Student: The target is an Xcc1710-like domain-containing protein from Gammaproteobacteria bacterium SG8_31: MTLDQPSNVNLITAVSPGEIRVGERVIRTSVIIGTRDIIPDWPVASMQRIDETDIAPVLELEPEILLLGSGRQLVFPRQEIYGQVLGRNVGLEVMDTAAACRTFNILAAEGRRVAAALILD

The starting binder is this nanobody: QVQLQESGGGLVQAGGSLRLSCAASGNISIILFSGWYRQAPGKEREFVASILIFGSTNYADSVKGRFTISRDNAKNTVYLQMNSLKPEDTAVYYCAVIDADGLGFGGEPDYWGQGTQVTVSS

Predicted structure:
């Protein structure tokens, strides 16, 4: 059996202060990245101010797992965010943004429906 | 540095079970991802199962329903329960992790164990 390995699966190639690179694309805002989607200009600058309306567009990608990148430091979201995501039968993993990017790459290479919602602070 | 030590491999008859363990030691930060991979002779290493820090799991299609990954955070140990083993499961099994302080972006884990042999006889 040949595994279908899509060459169009997003690969996050670098993370630095103020910048995320996906393939050759440079992103300078908070961003939602699915396996084949990039939704730039995610209007979230910090985990402390995230709310349910910010998460809704991530859940519209219908991921199996949501990686929530909290920026340069690990910060956990309010309990309501956990309820929203888990209530949709979506796994929720919270990490700093660099860790979320590295984990995204591994999970995306599996062909799983993963989404990374990444705060760039 | 993080060191990973696999154990629990061995010889088992088809239909049998084994439980692999992977203990992490050394300068451990926070383990974000723990995975099991395997490599049969003459084949490329392949993904088997993974577990993320908050419990999300993923399995290769070839092992779904037969293998279960779990973790004991107090012991920094990840387990692979392998049931209904088949000769096709014969391989060296490796554990691997992503550590919170890691720097790689190539889609590969930061640290790997040395591997444990699993042999399933017919």
């Amino acid at each position: 059996m040949t595994l279908d390995q899509p060459s169009n699966v997003n690969l996050i190639t670098a993370v630095s202060p103020g910048e995320i690179r996906v393939g050759e694309r440079v992103i300078r805002t908070s961003v939602i990245i699915g396996t084949r989607d990039i939704i730039p200009d995610w209007p979230v600058a910090s985990m402390q101010r995230i709310d349910e309306t910010d998460i809704a567009p991530v859940l519209e990608l219908e991921p199996e797992i949501l990686l929530l990148g909290s920026g340069r430091q690990l910060v956990f979201p309010r309990q309501e965010i956990y309820g929203q995501v888990l209530g949709r039968n979506v796994g929720l993993e919270v990490m700093d943004t660099a860790a979320a990017c590295r984990t995204f790459n591994i999970l995306a290479a599996e062909g799983r429906r993963v989404a990374a919602a990444l705060i760039l602070d | 540095q993080v060191q990973l030590q696999e154990s629990g491999g061995g010889l088992v008859q088809a239909g049998g079970s084994l439980r692999l363990s992977c203990a992490a030691s050394g300068n451990i930060s926070i383990i974000l991802f723990s995975g099991w991979y395997r490599q049969a002779p003459g084949k490329e290493r392949e993904f088997v199962a993974s577990i993320l820090i908050f419990g999300s799991t993923n399995y290769a299609d070839s092992v779904k329903g037969r293998f279960t990954i779990s973790r004991d955070n107090a012991k920094n140990t990840v387990y692979l329960q392998m049931n209904s083993l088949k000769p096709e499961d014969t391989a060296v099994y490796y554990c691997a992790v992503i550590d919170a302080d890691g720097l790689g972006f190539g889609g590969e884990p930061d640290y790997w164990g040395q591997g444990t042999q699993v042999t399933v006889s017919s």

Numbering each chain sequentially, rather than by an antibody scheme, how does the binder sit?

Tutor: Its CDR2 loop hydrogen-bonds to the target strand at E93, with binder F54 against target F76. CDR3 covers the target helix bearing R102 and I106, and CDR1 touches target A99 and I106. All structures and outcomes here are computed, and none has been checked by experiment.

Student: The first round makes the substitution G102S in CDR3. What happens?

Tutor: It scores below the parent, meaning the best design so far, which only a better variant replaces. The backbone of binder G102 hydrogen-bonds to target R102. With serine, the binder cannot be placed reliably, so the loop may need glycine's flexibility or small size.

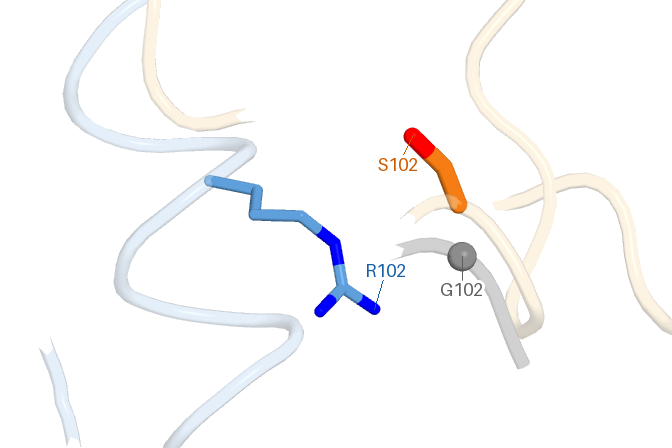
G102S beside target R102, with the old side chain gray, the new one orange and target residues blue. In every panel, a dashed line is a polar contact in that particular model; the discussion ignores those that don't recur across predictions.

Student: What about G107F, also in CDR3?

Tutor: It is predicted to improve binding and is kept. Glycine only grazes target N105 and I106, whereas phenylalanine rests against target P6, L11, N105 and A109. Covering this largely nonpolar patch apparently outweighs losing backbone hydrogen bonds from binder G55 and F105.

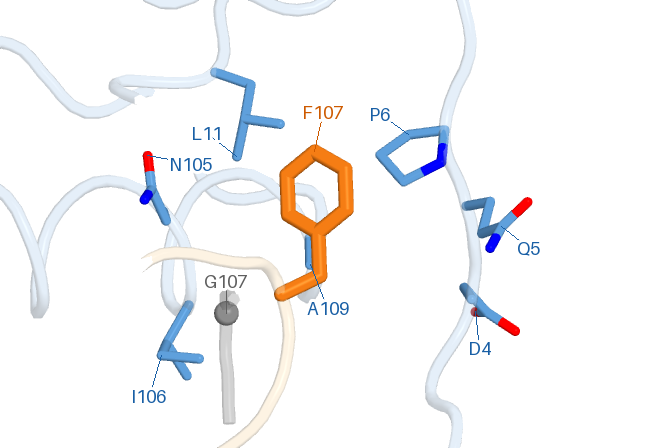
G107F among target P6, L11, N105 and A109.

Student: And L52D, G102S and F107G together?

Tutor: That is a far poorer predicted binder, with no dependable placement. It removes the new ring, repeats the unfavorable serine and puts a charge where binder L52 meets target I65, E93 and L107. All three may contribute.

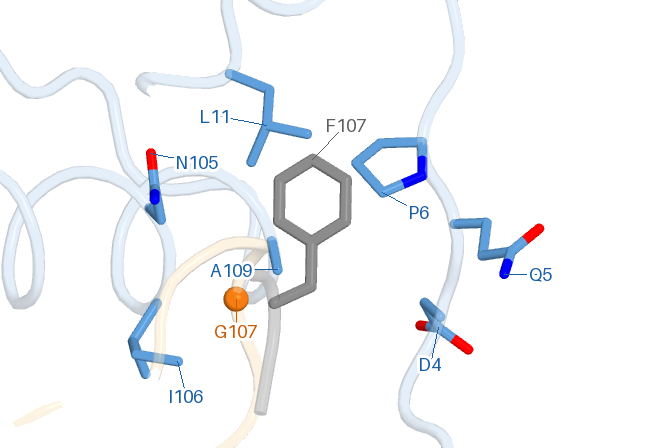
F107G, overlaid on the parent's pose, near target P6, L11, N105 and A109.

Student: How does L52H with G102D fare?

Tutor: It scores far below the parent. Again the pose is too uncertain to read. Histidine may suit leucine's partly hydrophobic site poorly, and aspartate may constrain CDR3, but their effects cannot be separated.

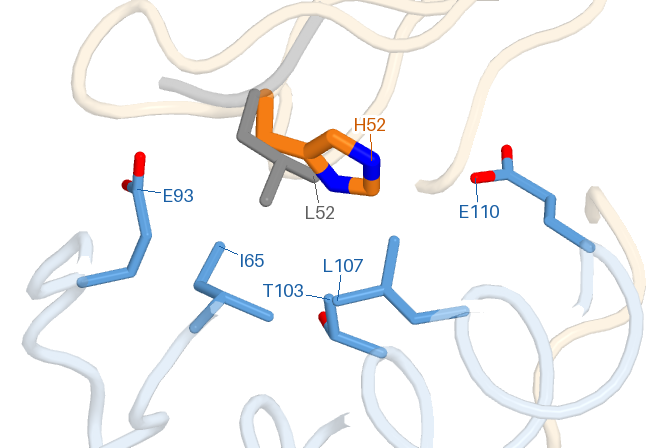
L52H, overlaid on the parent's pose, near target I65, E93 and L107.

Student: What does L52D do alone?

Tutor: It is predicted to impair binding. Aspartate still touches target L107 and forms a salt bridge with target R112, but leaves the target's I65 and E93 and lies near its negative E110. The pose shifts, and binder F54 loses its backbone bond to target E93. Repulsion and lost packing plausibly cost more than the salt bridge returns.

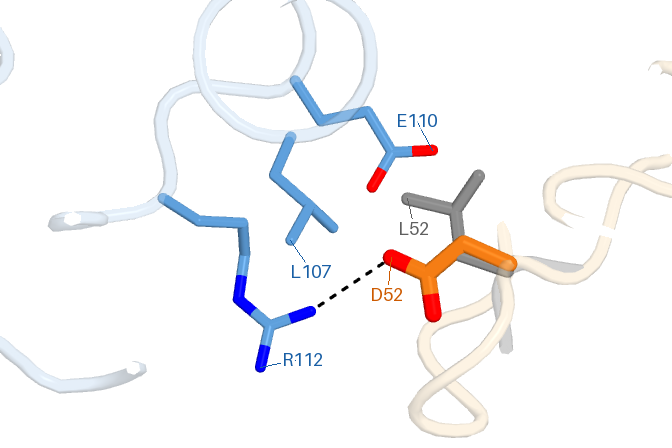
L52D near target L107, E110 and R112, with the parent overlaid on the new pose.

Student: Next come F33Y in CDR1 and S56T in CDR2.

Tutor: This pair scores far above the parent and is carried forward. Tyrosine keeps the ring's contacts with target I106 and E110, reaches target L107 and hydrogen-bonds to E110. Threonine preserves serine's hydrogen bonds to target E93 and, with its extra methyl group, also meets target I65. Binder N58 gains a hydrogen bond to target R112. Both substitutions add to existing contacts, so neither takes sole credit.

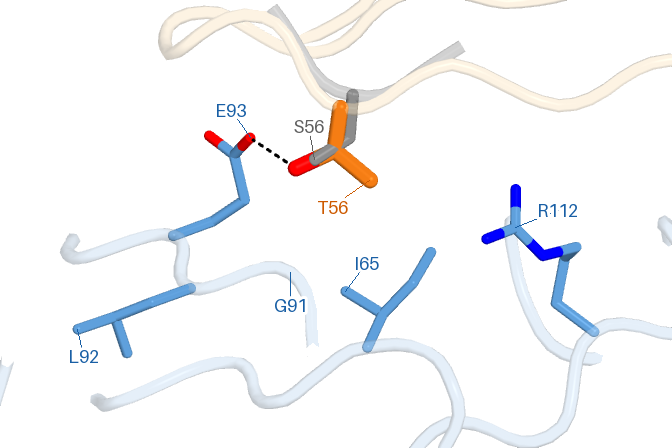
S56T beside target I65, E93 and R112.

Student: What about G55Y, T57I and F105R?

Tutor: They make a poorer predicted binder. Tyrosine, like glycine, hardly reaches target E93, and isoleucine loses threonine's backbone bond to target R112. Binder F105 lies against target T13, A14, V15 and R102, while arginine finds no lasting contact, perhaps repelled by R102. Either loss could matter.

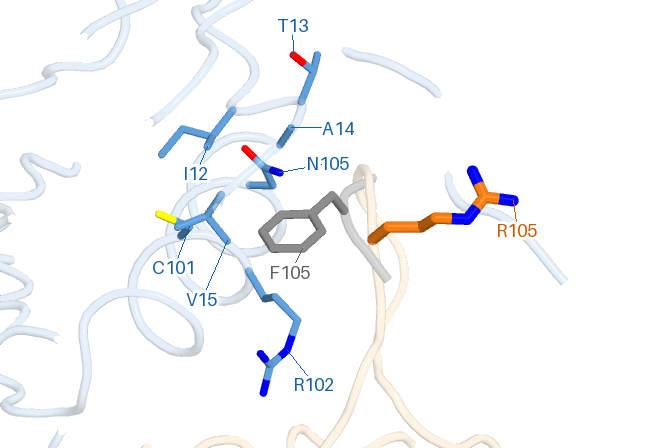
F105R near target T13, A14, V15 and R102.

Student: And a round with L32I, F54N and F105Q?

Tutor: It scores below the parent. Isoleucine keeps target M95 but loses A99. Asparagine adds a hydrogen bond to target E93 but gives up target F76, and glutamine fails to hold phenylalanine's patch. The pose shifts too. Losing two aromatic rings is a plausible cause, though unproven.

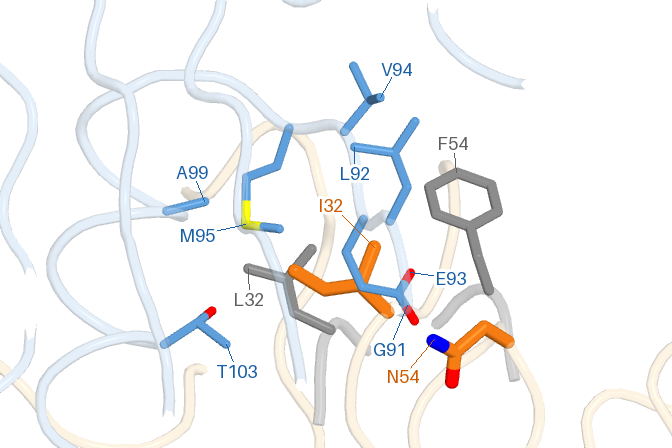
F54N and L32I near target E93, M95 and A99.

Student: What happens with F54V by itself?

Tutor: It is predicted to impair binding greatly. Valine retains the packing and backbone bond at target E93 but no longer reaches target F76. This suggests that the contact between aromatic rings matters, and that a short hydrophobic side chain cannot replace it.

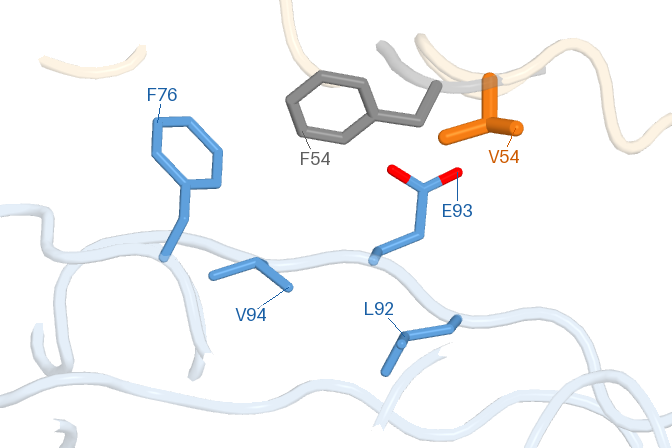
F54V beside target F76, E93 and V94.

Student: And G55S, next door?

Tutor: It scores about level with the parent, so glycine stays. Both residues merely brush target E93, which may explain the indifference.

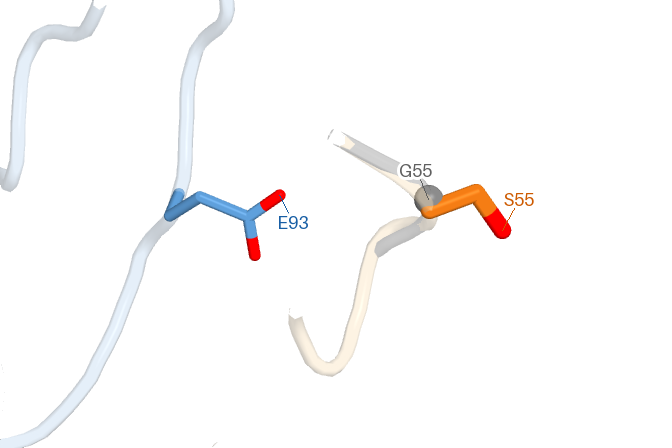
G55S beside target E93.

Student: How about T56S with F105L?

Tutor: This is a poorer predicted binder. Serine still touches target I65, but loses the packing and backbone bond at target E93 while keeping a side-chain bond. Leucine meets target A14, C101 and R102, missing T13 and V15. Both smaller residues seem to fit less fully, and either could be responsible.

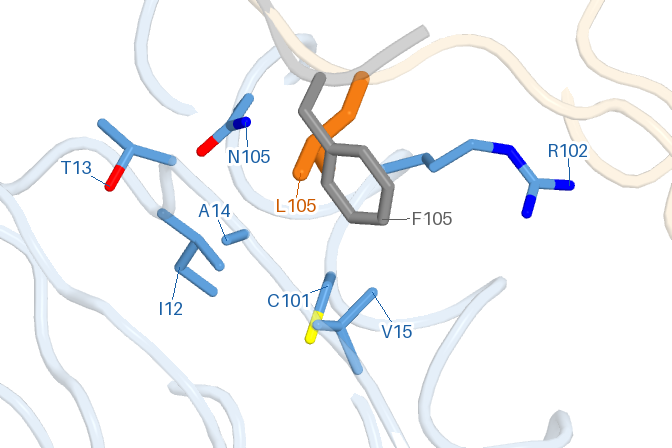
F105L near target T13, A14, V15, C101 and R102.

Student: What does F107Y do?

Tutor: It scores below the parent. Tyrosine gains a hydrogen bond to target Q5 but loses contact with target P6. Accommodating the hydroxyl may draw the ring away from nonpolar packing that is worth more than the bond.

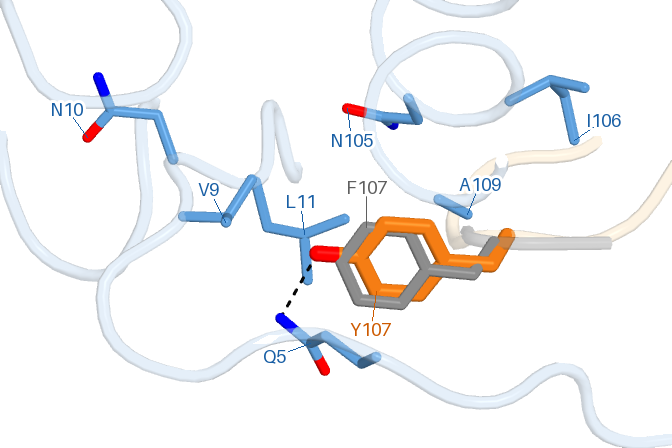
F107Y among target Q5, L11, N105 and A109.

Student: And I98Q in CDR3?

Tutor: It is predicted to improve binding and joins the parent. Isoleucine touches target R102 and I106, glutamine only I106. Binder F105 gains contact with target I12 and a backbone bond to target N105, while binder D99 loses its backbone bond, and D110 its salt bridge, to target R102. The loop may settle differently, but these trades do not clearly explain the gain.

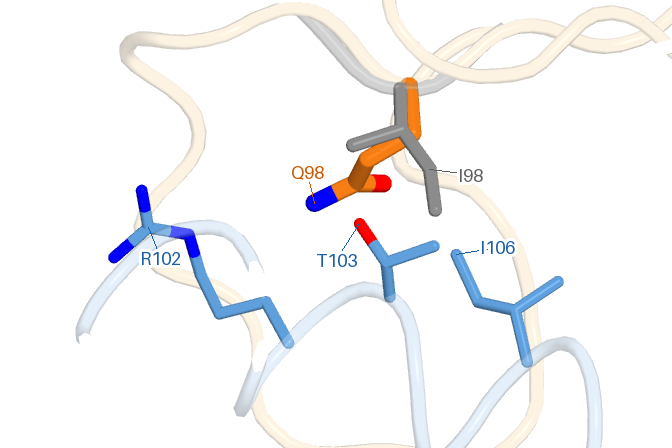
I98Q beside target R102, T103 and I106.

Student: What about G102E on this parent?

Tutor: It scores below it. Glutamate keeps the backbone bond to target R102 but forms no salt bridge, despite the opposite charge. Binder F105 loses its bond to target N105, again suggesting that a side chain here disturbs the loop.

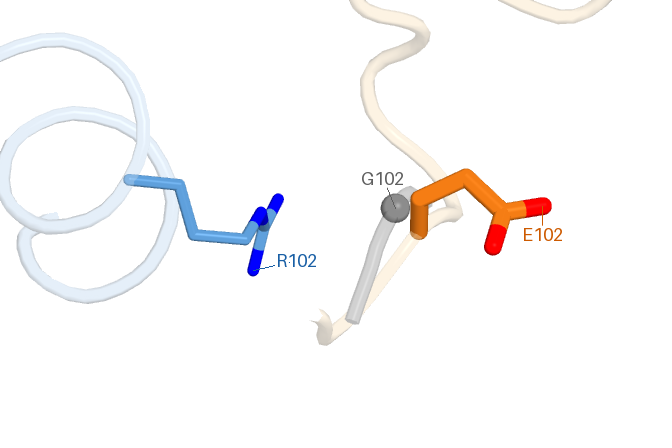
G102E beside target R102.

Student: How do L32F, S34T and L52V fare together?

Tutor: They give a better predicted binder, which becomes the parent. Binder L32 by now only skims the target, whereas phenylalanine sits against target M95 and A99. Valine keeps leucine's contacts with target E93 and L107, and binder position 34 makes no stable contact either way. Binder L103 takes over backbone bonding to target R102 from binder A100 and G102. The larger ring may help, but no substitution is isolated.

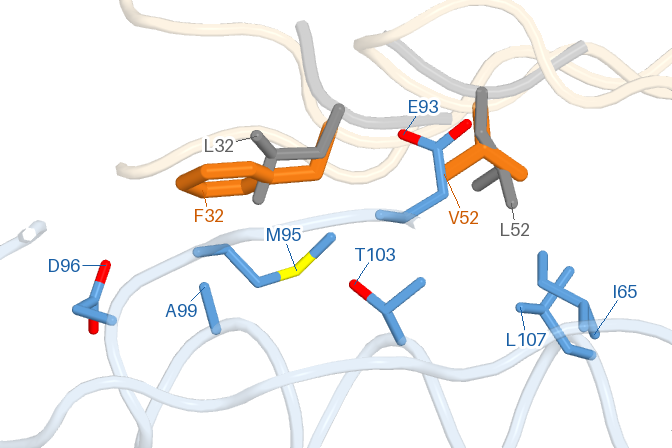
L52V and L32F near target E93, M95, A99 and L107.

Student: Which design is best overall?

Tutor: The one carrying L32F, F33Y, S34T, L52V, S56T, I98Q and G107F. It scores far above the start, with a confidently predicted interface: QVQLQESGGGLVQAGGSLRLSCAASGNISIIFYTGWYRQAPGKEREFVASIVIFGTTNYADSVKGRFTISRDNAKNTVYLQMNSLKPEDTAVYYCAVQDADGLGFGFEPDYWGQGTQVTVSS

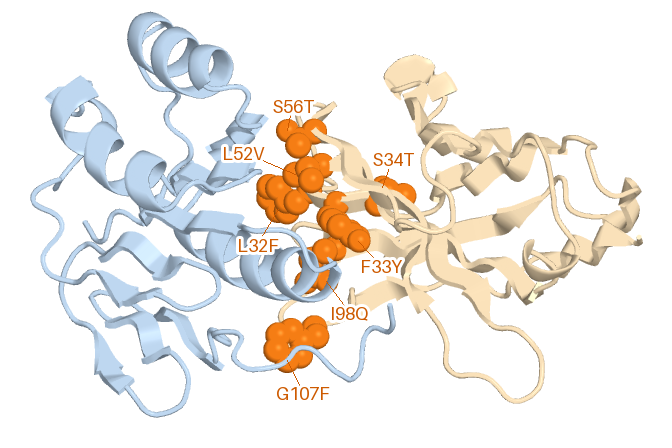
The final complex, with the target pale blue, the binder pale orange and side chains that differ from the start as orange spheres.

Student: So what does this target want from a binder?

Tutor: The predictions favor aromatic rings on its nonpolar patches, most clearly binder F54 against target F76, and binder F107 against target P6, L11 and A109. Binder F105 along target I12 to V15, and binder F32 on target M95 and A99, fit that pattern, though their evidence comes from combined substitutions.

They also favor residues that both pack and hydrogen-bond at the target's glutamates, with binder Y33 at E110 and binder T56 at E93, supported as a pair. On the binder, position 52 does best with leucine or valine, 98 with glutamine and 102 with glycine.

They disfavor an acid at binder position 52, a hydroxyl on the ring at 107, and giving up the rings at 54 or 105. In these models, a new hydrogen bond or salt bridge often fails to make up for lost packing.